Mutating an antibody Fv against a DUF1952 protein

A tryptophan projected from a helix at the center of the binding site, with a glutamate one turn away and a glycine-rich tail nearby. The target was a DUF1952 domain-containing protein from Chloroflexota, possibly a single domain of it. All structures and binding outcomes here came from computation, not measurement.

Target: MFERIVRGIPLWLFREYIEQIGAEGKDDGWLHGEGWRARLTQIEDFEIGSLRVGQVRLEFEGEADSVAGAMAALEPKLMRGGG

Starting Fv: VH: QVQLLESGGKLVKPGGSLRLSCAASGFDLGTPRMIWIRQAPGKGLEWISYIGLKVGRKIYADSLMGRFTISRDNAKNSLYLQMNSLRTEDTAVYYCARLEFLPDEDYNIFYASIHWGQGTLVTVSS VL: DIVMTQSPLSLPVTPGEPASISCRSSQSFLDESTSSYLEWYLQKPGQSPQLLIYLITVRASGVPDRFSGSGSGTDFTLKISRVEAEDAGVYYCMQSNEPPFTFGGGTKVEIK

Computed backbone of the complex, before any changes:
């Protein structure tokens, strides 16, 4: 299992990025892709000066190569806002 | 240059149907986030529908009561709003818009950026 | 849907005087969904809305520093330190925390 805290991206948008790389939501609270699943959890805000910045905990589970592939596909979206 | 041009607005009787079109130019991807926003005469802005990237998650304002459907044709670079069971309260200028999320340069926090079309008038009247 | 409530609905202002516009959300952005996704738009007569403020407090490019935003929780404020004739129009707050994004009812600023 892999865990990461991501700042500055709202939960609903993060969900769209995970779906964009091949996941579907299921009734178990996870987004499921080929050989992997991800869970997004809104956690306490982070403060930058006077701004409050949203934080989302990202959890990945699954086969190691599949998780690595999903993370690689996700990374550009987290850096550029995805188009 | 990004441009959005709505068409199809006209006078329609209550209970009727109408399809609005929005032609996009100046951007080449067929999967951007798109929205419809309307403004009744002398009233405020109302965000009414959304279609997301690629597979196109669709979201509608509760006030529509399931009467409208958003769709797009990526080959034609066009967005559509199918409006059914029209009511006099649906009289408005309808804008299509492109929704982007951009990182703020100073904080790297994503924020919503909306590029608006020109609008098309729908009048629902007896 | 998150409801955004603006006040006042109409705000006549003498040129050079300050103006203040209030926006209240039906839900706290801090408690359920994180953050600072509150925008202010100005719609001048005959034009599409233009972005003034994003992230509650950050001025968009080209927006004069007489515009400022503040607030947290459910209560947000747009201030214009000295109103100019070009500031006339209808001001809207919008939340972009979660779709559907929702606008306040608008505040019409008129120059007297």
């Amino acid at each position: 299992m892999f865990e990461r805290i991501v700042r500055g991206i709202p939960l609903w948008l993060f969900r769209e990025y995970i779906e964009q790389i091949g996941a579907e939501g299921k009734d178990d609270g996870w987004l499921h892709g080929e050989g992997w699943r991800a869970r997004l959890t809104q956690i306490e805000d982070f403060e930058i000066g006077s701004l409050r910045v949203g934080q989302v905990r990202l959890e990945f589970e699954g086969e190691a190569d599949s998780v690595a592939g999903a993370m690689a596909a996700l990374e550009p979206k987290l850096m550029r806002g995805g188009g | 240059q990004v441009q959005l041009l709505e068409s199809g607005g006209k006078l329609v009787k209550p209970g009727g149907s109408l399809r609005l079109s929005c032609a996009a130019s100046g951007f080449d991807l067929g999967t951007p986030r798109m929205i419809w926003i309307r403004q009744a005469p002398g009233k405020g802005l109302e965000w009414i529908s959304y279609i997301g990237l690629k597979v196109g998650r669709k979201i509608y304002a509760d006030s529509l009561m399931g009467r409208f459907t958003i769709s797009r044709d990526n080959a034609k670079n066009s967005l559509y709003l199918q409006m059914n069971s029209l009511r006099t309260e649906d009289t408005a200028v309808y804008y299509c818009a492109r929704l982007e999320f951009l990182p703020d340069e100073d904080y790297n926090i994503f924020y919503a950026s909306i590029h608006w079309g020109q609008g098309t008038l729908v009048t629902v009247s007896s | 849907d998150i409801v955004m409530t603006q006040s006042p609905l109409s705000l006549p202002v003498t040129p050079g005087e300050p103006a203040s516009i209030s926006c209240r959300s039906s839900q706290s952005f801090l408690d359920e969904s994180t953050s600072s996704y509150l925008e202010w738009y100005l719609q001048k007569p005959g034009q599409s809305p233009q972005l003034l403020i994003y992230l509650i407090t950050v001025r968009a490019s080209g927006v004069p520093d007489r515009f400022s935003g503040s607030g947290s929780g459910t209560d947000f404020t747009l201030k214009i330190s000295r109103v100019e004739a070009e500031d006339a129009g209808v001001y809207y707050c919008m939340q972009s925390n979660e779709p559907p994004f929702t606008f306040g009812g608008g505040t019409k600023v008129e120059i007297k």

Residues are numbered sequentially along each chain, not by an antibody scheme. Binder residues are marked VH or VL, and unmarked residues belong to the target. Each mutant was compared with the parent, the best design up to that point.

1. VH Y50->R was predicted to lower affinity sharply. The CDR-H2 tyrosine had hydrogen-bonded to E16 on the target helix. Arginine might seem a natural partner for glutamate, but VH R33 already formed a salt bridge there, so another positive charge may have been unwelcome. The mutant had no reliable modelled pose, leaving this explanation untested.

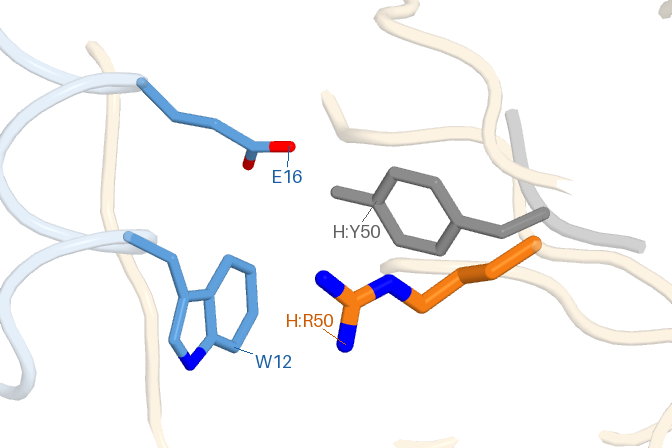
VH Y50->R near W12 and E16, with the mutant laid onto the parent's pose; old side chain gray, new one orange, target residues blue. These views use one predicted model apiece and draw its polar contacts as dashes; the text goes by what most predictions agree on, which may be fewer bonds.

2. Applied to the parent, VH F110->Q favored predicted binding. The CDR-H3 phenylalanine had rested against I9, L78, R80 and G81. Glutamine kept the main-chain hydrogen bond to G8 and the packing with I9 and G81, and added hydrogen bonds to Y17 and the K77 backbone. VH R33 also gained bonds to the backbone of G82 and G83. The pocket apparently offered polar partners that a phenyl ring could not satisfy. This mutant became the parent.

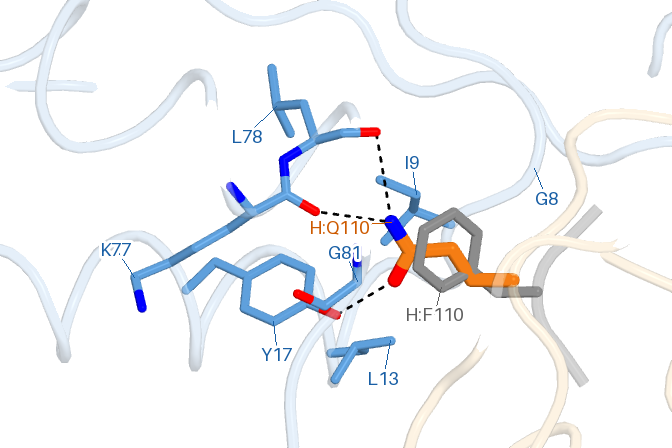
VH F110->Q among target residues including G8, I9, Y17 and K77.

3. The next change was VH Q110->E/VL S33->H, and the modelled hold on the target grew looser. Glutamate still bonded to G8 and Y17 but lost the K77 backbone bond and the packing with I9 and G81. VH R33 lost its bonds to the tail. Unlike an amide, a carboxylate cannot donate a hydrogen bond to a backbone carbonyl, which may explain the decline. The CDR-L1 histidine only grazed Q42, I43 and D45, though its share was not isolated.

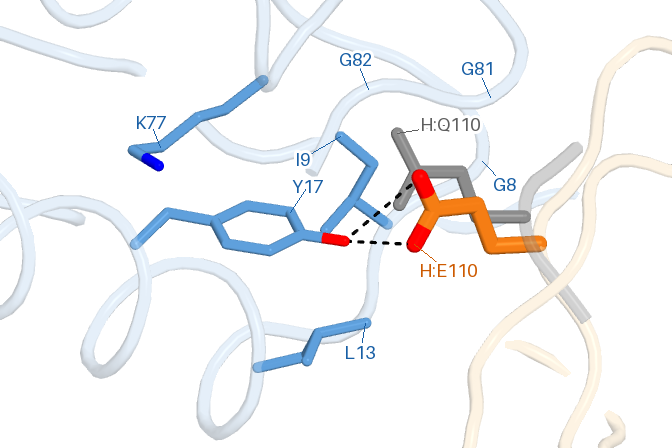
VH Q110->E with target residues including G8, Y17, K77 and G81.

4. Relative to the parent, VH L99->T/VL S33->D/VL Y37->F was predicted to be highly detrimental to binding. Without its hydroxyl, VL residue 37 in CDR-L1 still lay against P10 but no longer bonded to the G8 backbone. The aspartate settled against Q42, while the CDR-H3 threonine, like the leucine before it, merely brushed G83. The missing hydroxyl was a plausible cost, but any of the three mutations could have contributed.

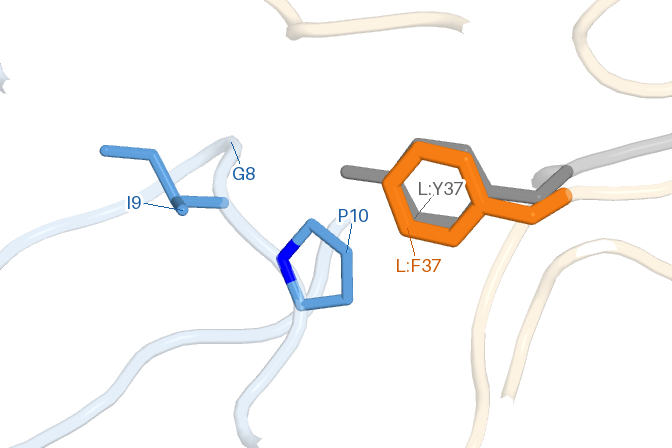
VL Y37->F beside G8, I9 and P10.

5. VL T34->S seemed to leave predicted affinity intact. The CDR-L1 threonine had only skimmed P10, Q42 and D45, and serine kept a faint contact with D45. At this edge of the interface, a methyl group apparently mattered little. The parent was retained.

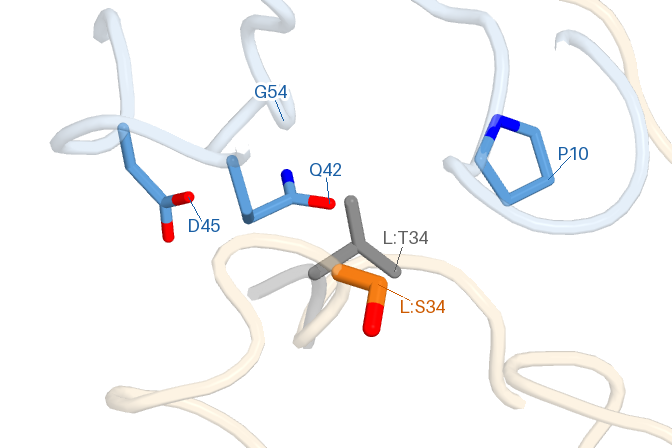
VL T34->S near P10, Q42, D45 and G54.

6. With VH L53->P/VH F101->I, predicted affinity rose. Proline in CDR-H2 rested against Q20, as leucine had. Isoleucine in CDR-H3 kept the contact with L13 but gave up phenylalanine's packing with W12 and its main-chain bond to G82. VH R33 now lay against W12 and loosened its contact with G83. A smaller residue at VH 101 may have let the binder fit the helix better, or proline may have steadied its loop. Both mutations were carried forward.

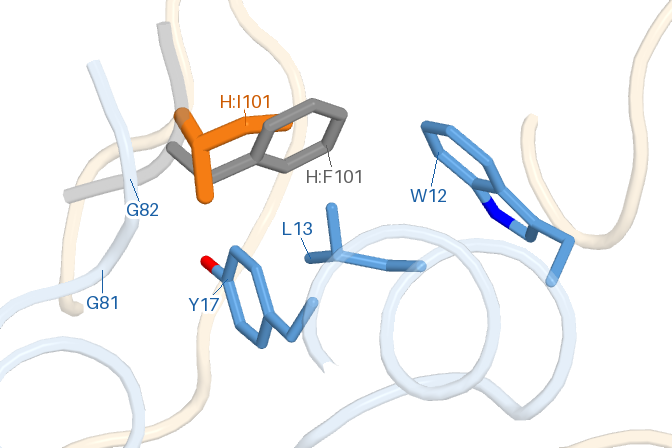
VH F101->I with target residues including W12, L13 and G82.

7. Introducing VL Y37->F/VL N97->D disfavored binding in the model. Phenylalanine again kept the P10 contact and lost the bond to G8. The CDR-L3 aspartate put a charge near W12, which asparagine had only brushed. VH R33 slipped off W12, and a new hydrogen bond from VL T34 to D45 evidently did not compensate. Both mutants lacking the tyrosine hydroxyl had now fared poorly, although neither tested its removal alone.

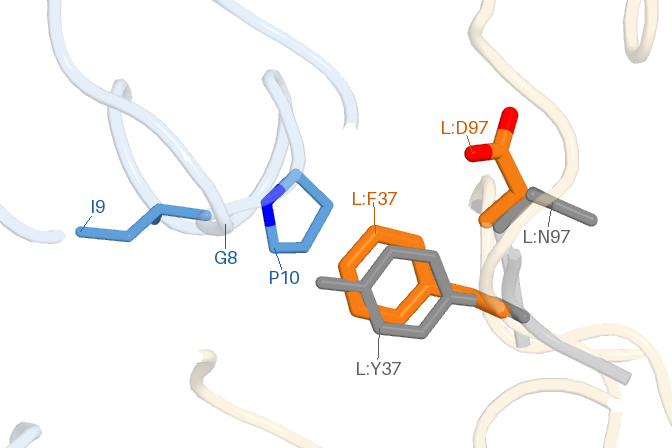
VL Y37->F/VL N97->D, with G8, I9 and P10 drawn.

8. After VL E32->S, the computed hold on the target was neither tighter nor looser. This CDR-L1 glutamate had made only glancing contact with Q42, and serine made no consistent contact. The charge therefore seemed dispensable, and the parent stayed unchanged.

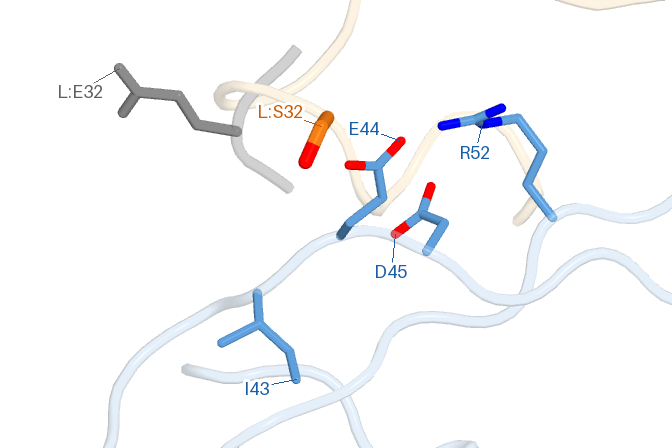
VL E32->S near I43, E44, D45 and R52, with the parent laid onto the mutant's pose.

9. VH R57->S/VH I109->T/VH Q110->E was expected to be very detrimental to binding. Serine removed the light contacts of CDR-H2 arginine with the helix. In CDR-H3, threonine exchanged isoleucine's packing against G8 and V53 for a hydrogen bond to the G8 backbone. Glutamate lost the bonds that glutamine made to Y17 and the backbones of K77 and L78. This again suggested that the pocket preferred a neutral amide, with the lost hydrophobic contact a possible further cost.

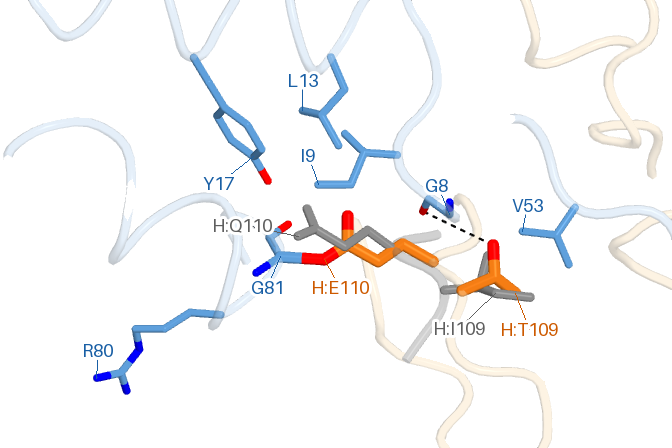
VH Q110->E/VH I109->T among target residues including G8, Y17, V53 and G81.

10. VH P103->K/VL T34->S/VL P99->L appeared to enhance predicted affinity. The CDR-H3 proline had only grazed R80, whereas lysine hydrogen-bonded to the M79 backbone. Leucine in CDR-L3 took over proline's packing against W12, and the serine remained peripheral, near D45 and R52. Because VL T34->S had been neutral alone, the gain probably came from the lysine, the leucine or both. All three entered the new parent.

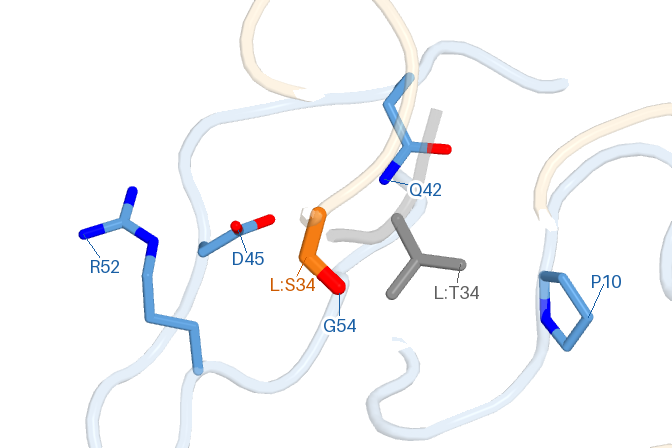
VL T34->S near target residues including Q42, D45 and R52.

11. VH L99->F lowered predicted affinity steeply. Leucine had only a slight contact with W12, and phenylalanine had no lasting contact with the target, so the contacts did not explain the loss. This position lies at the base of CDR-H3 and may have supported the loop's shape. If so, an aromatic ring fitted it poorly, and the threonine in mutant 4 may have too.

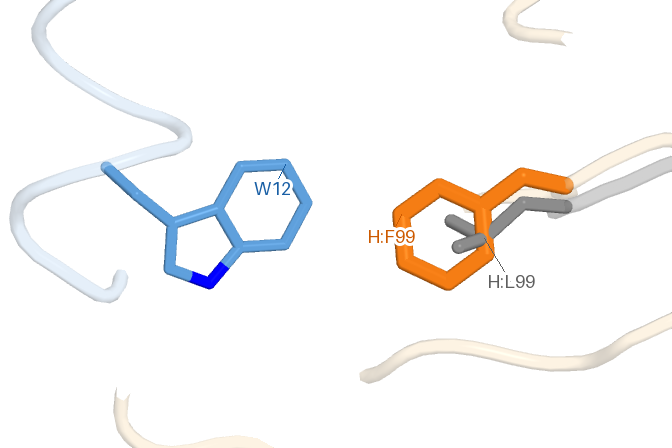
VH L99->F beside W12.

12. Applied to the parent, VH R33->V/VL Y37->D strongly disfavored predicted binding. The CDR-H1 arginine had both lain against W12 and formed a salt bridge with E16. Short, uncharged valine did neither. Aspartate still touched P10 but placed a charge where an aromatic ring had covered the proline, and VH Q110 lost its contacts with L78 and G81. The broken salt bridge was a likely cause, though the two mutations were not separated.

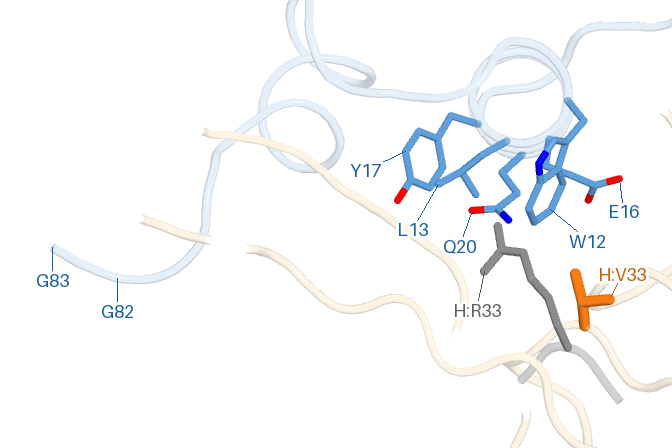
VH R33->V with target residues including W12, E16 and G83.

13. With VH R33->K/VH N108->S, the modelled hold became looser. Lysine preserved the E16 salt bridge and W12 packing, and even bonded to the G83 backbone, while VH P53 lost contact with Q20. Serine in CDR-H3 skimmed R7 and G8, as asparagine had. The contacts offered no clear explanation. Arginine's flat guanidinium group may have suited the site better than an amine, or the asparagine may have helped shape its loop.

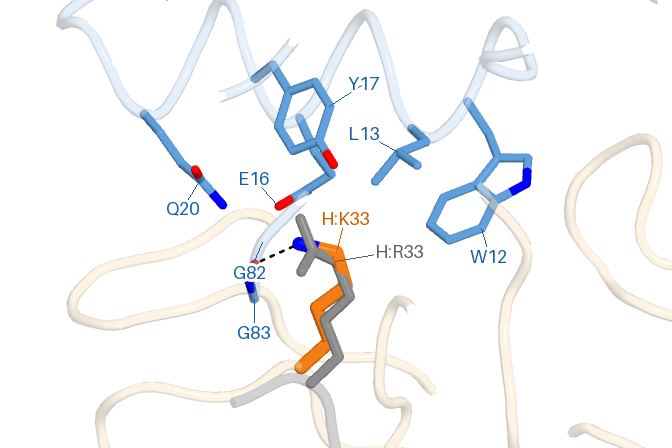
VH R33->K with target residues including W12, E16, Q20 and G83.

14. VL V58->F was predicted to be neutral for binding. Valine in CDR-L2 had made no regular contact with the target, and phenylalanine reached L51 on a strand. Added hydrophobic contact at this margin brought no evident benefit, so the mutation was not kept.

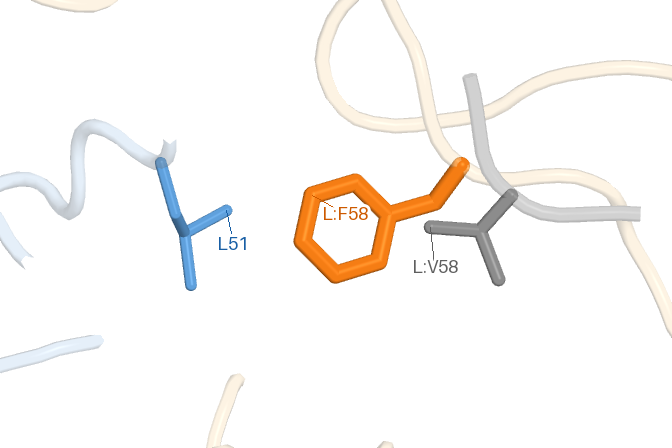
VL V58->F beside L51.

15. VH P53->S/VH I101->Y/VH K103->V seemed to diminish computed affinity greatly. Serine hydrogen-bonded to Q20 where proline had packed. Tyrosine spread across P10, W12 and L13 but lost isoleucine's contact with G82. Valine lay against R80 and gave up the bond to M79, and VH Q110 lost contact with G81. The mutant may have gained contact with the helix at the expense of the tail. All three positions had changed in earlier successful mutants, and none could be blamed alone.

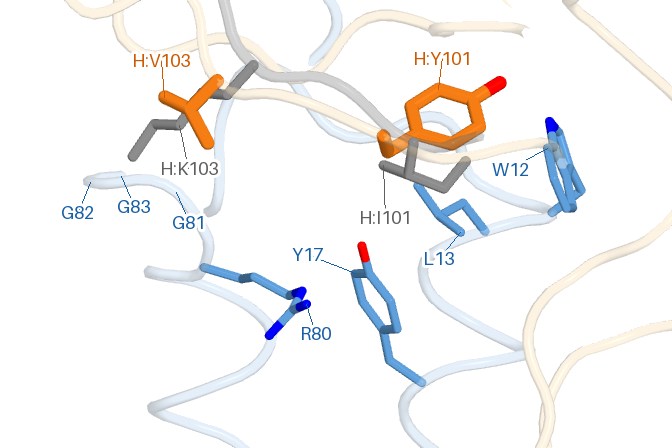
VH I101->Y/VH K103->V among target residues including W12, L13, R80 and G82.

16. VL S36->I/VL Y37->W left predicted affinity essentially unchanged. Serine had only brushed R52, whereas isoleucine packed against L51 and V53. Tryptophan covered P10, as tyrosine had, and also reached L13. However, VH I109 lost its packing with G8 and V53, so the new contacts may simply have replaced old ones. In this parent the tyrosine no longer showed its bond to G8, and another large aromatic residue was tolerated in this pairing. The parent was kept.

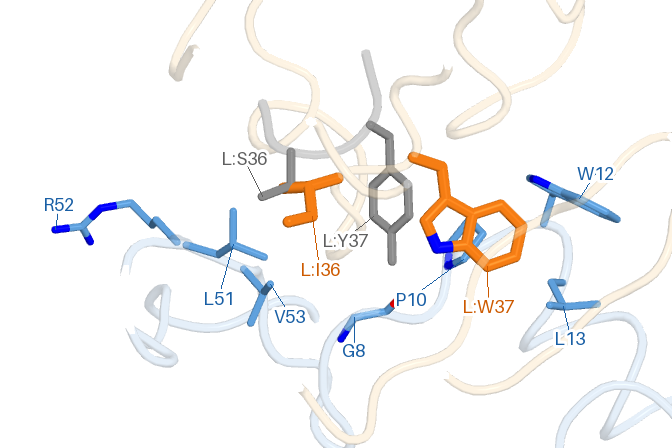
VL Y37->W/VL S36->I among target residues including P10, L13, L51 and V53.

The best design was mutant 10, which carried VH L53->P/VH F101->I/VH P103->K/VH F110->Q/VL T34->S/VL P99->L. It was predicted to bind far better than the starting Fv, and its modelled interface was of moderate confidence.

Final Fv: VH: QVQLLESGGKLVKPGGSLRLSCAASGFDLGTPRMIWIRQAPGKGLEWISYIGPKVGRKIYADSLMGRFTISRDNAKNSLYLQMNSLRTEDTAVYYCARLEILKDEDYNIQYASIHWGQGTLVTVSS VL: DIVMTQSPLSLPVTPGEPASISCRSSQSFLDESSSSYLEWYLQKPGQSPQLLIYLITVRASGVPDRFSGSGSGTDFTLKISRVEAEDAGVYYCMQSNELPFTFGGGTKVEIK

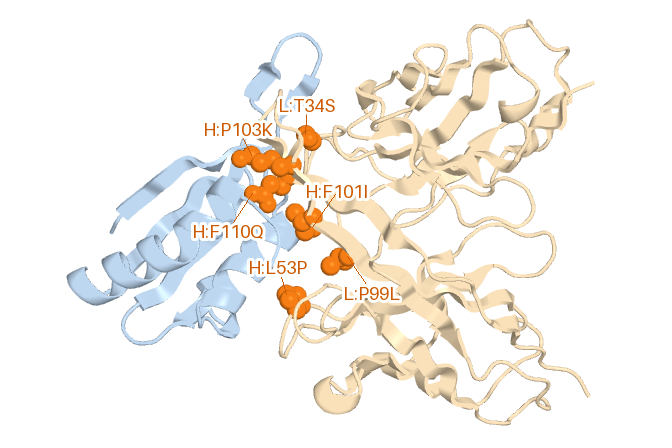
The final complex, with the target pale blue, the binder pale orange and side chains that differ from the start shown as orange spheres.

The predictions favored a binder that held both the W12 helix and the segment from K77 into the tail. On the helix, they favored arginine at VH 33 against W12 and E16, tyrosine at VH 50 bonded to E16, and nonpolar residues at VL 99 and VL 101 around W12. The clearest single gain was glutamine at VH 110, a neutral amide that bonded to Y17 and the K77 and L78 backbones. Proline at VH 53 against Q20, isoleucine at VH 101 against L13 and lysine at VH 103 bonded to M79 were favored only in combinations. Tyrosine at VL 37 covered P10, while VH Y107 and VH I109 supplied hydrophobic contact with I48, L51 and V53.

The predictions argued most directly against arginine at VH 50 and phenylalanine at VH 99. With less certainty, they disfavored glutamate at VH 110, replacement of VH R33, and phenylalanine or aspartate at VL 37. The tested changes at VL 32, 34 and 58 made little difference on their own, so extra contact at the rim seemed to matter less than well-matched chemistry at the center.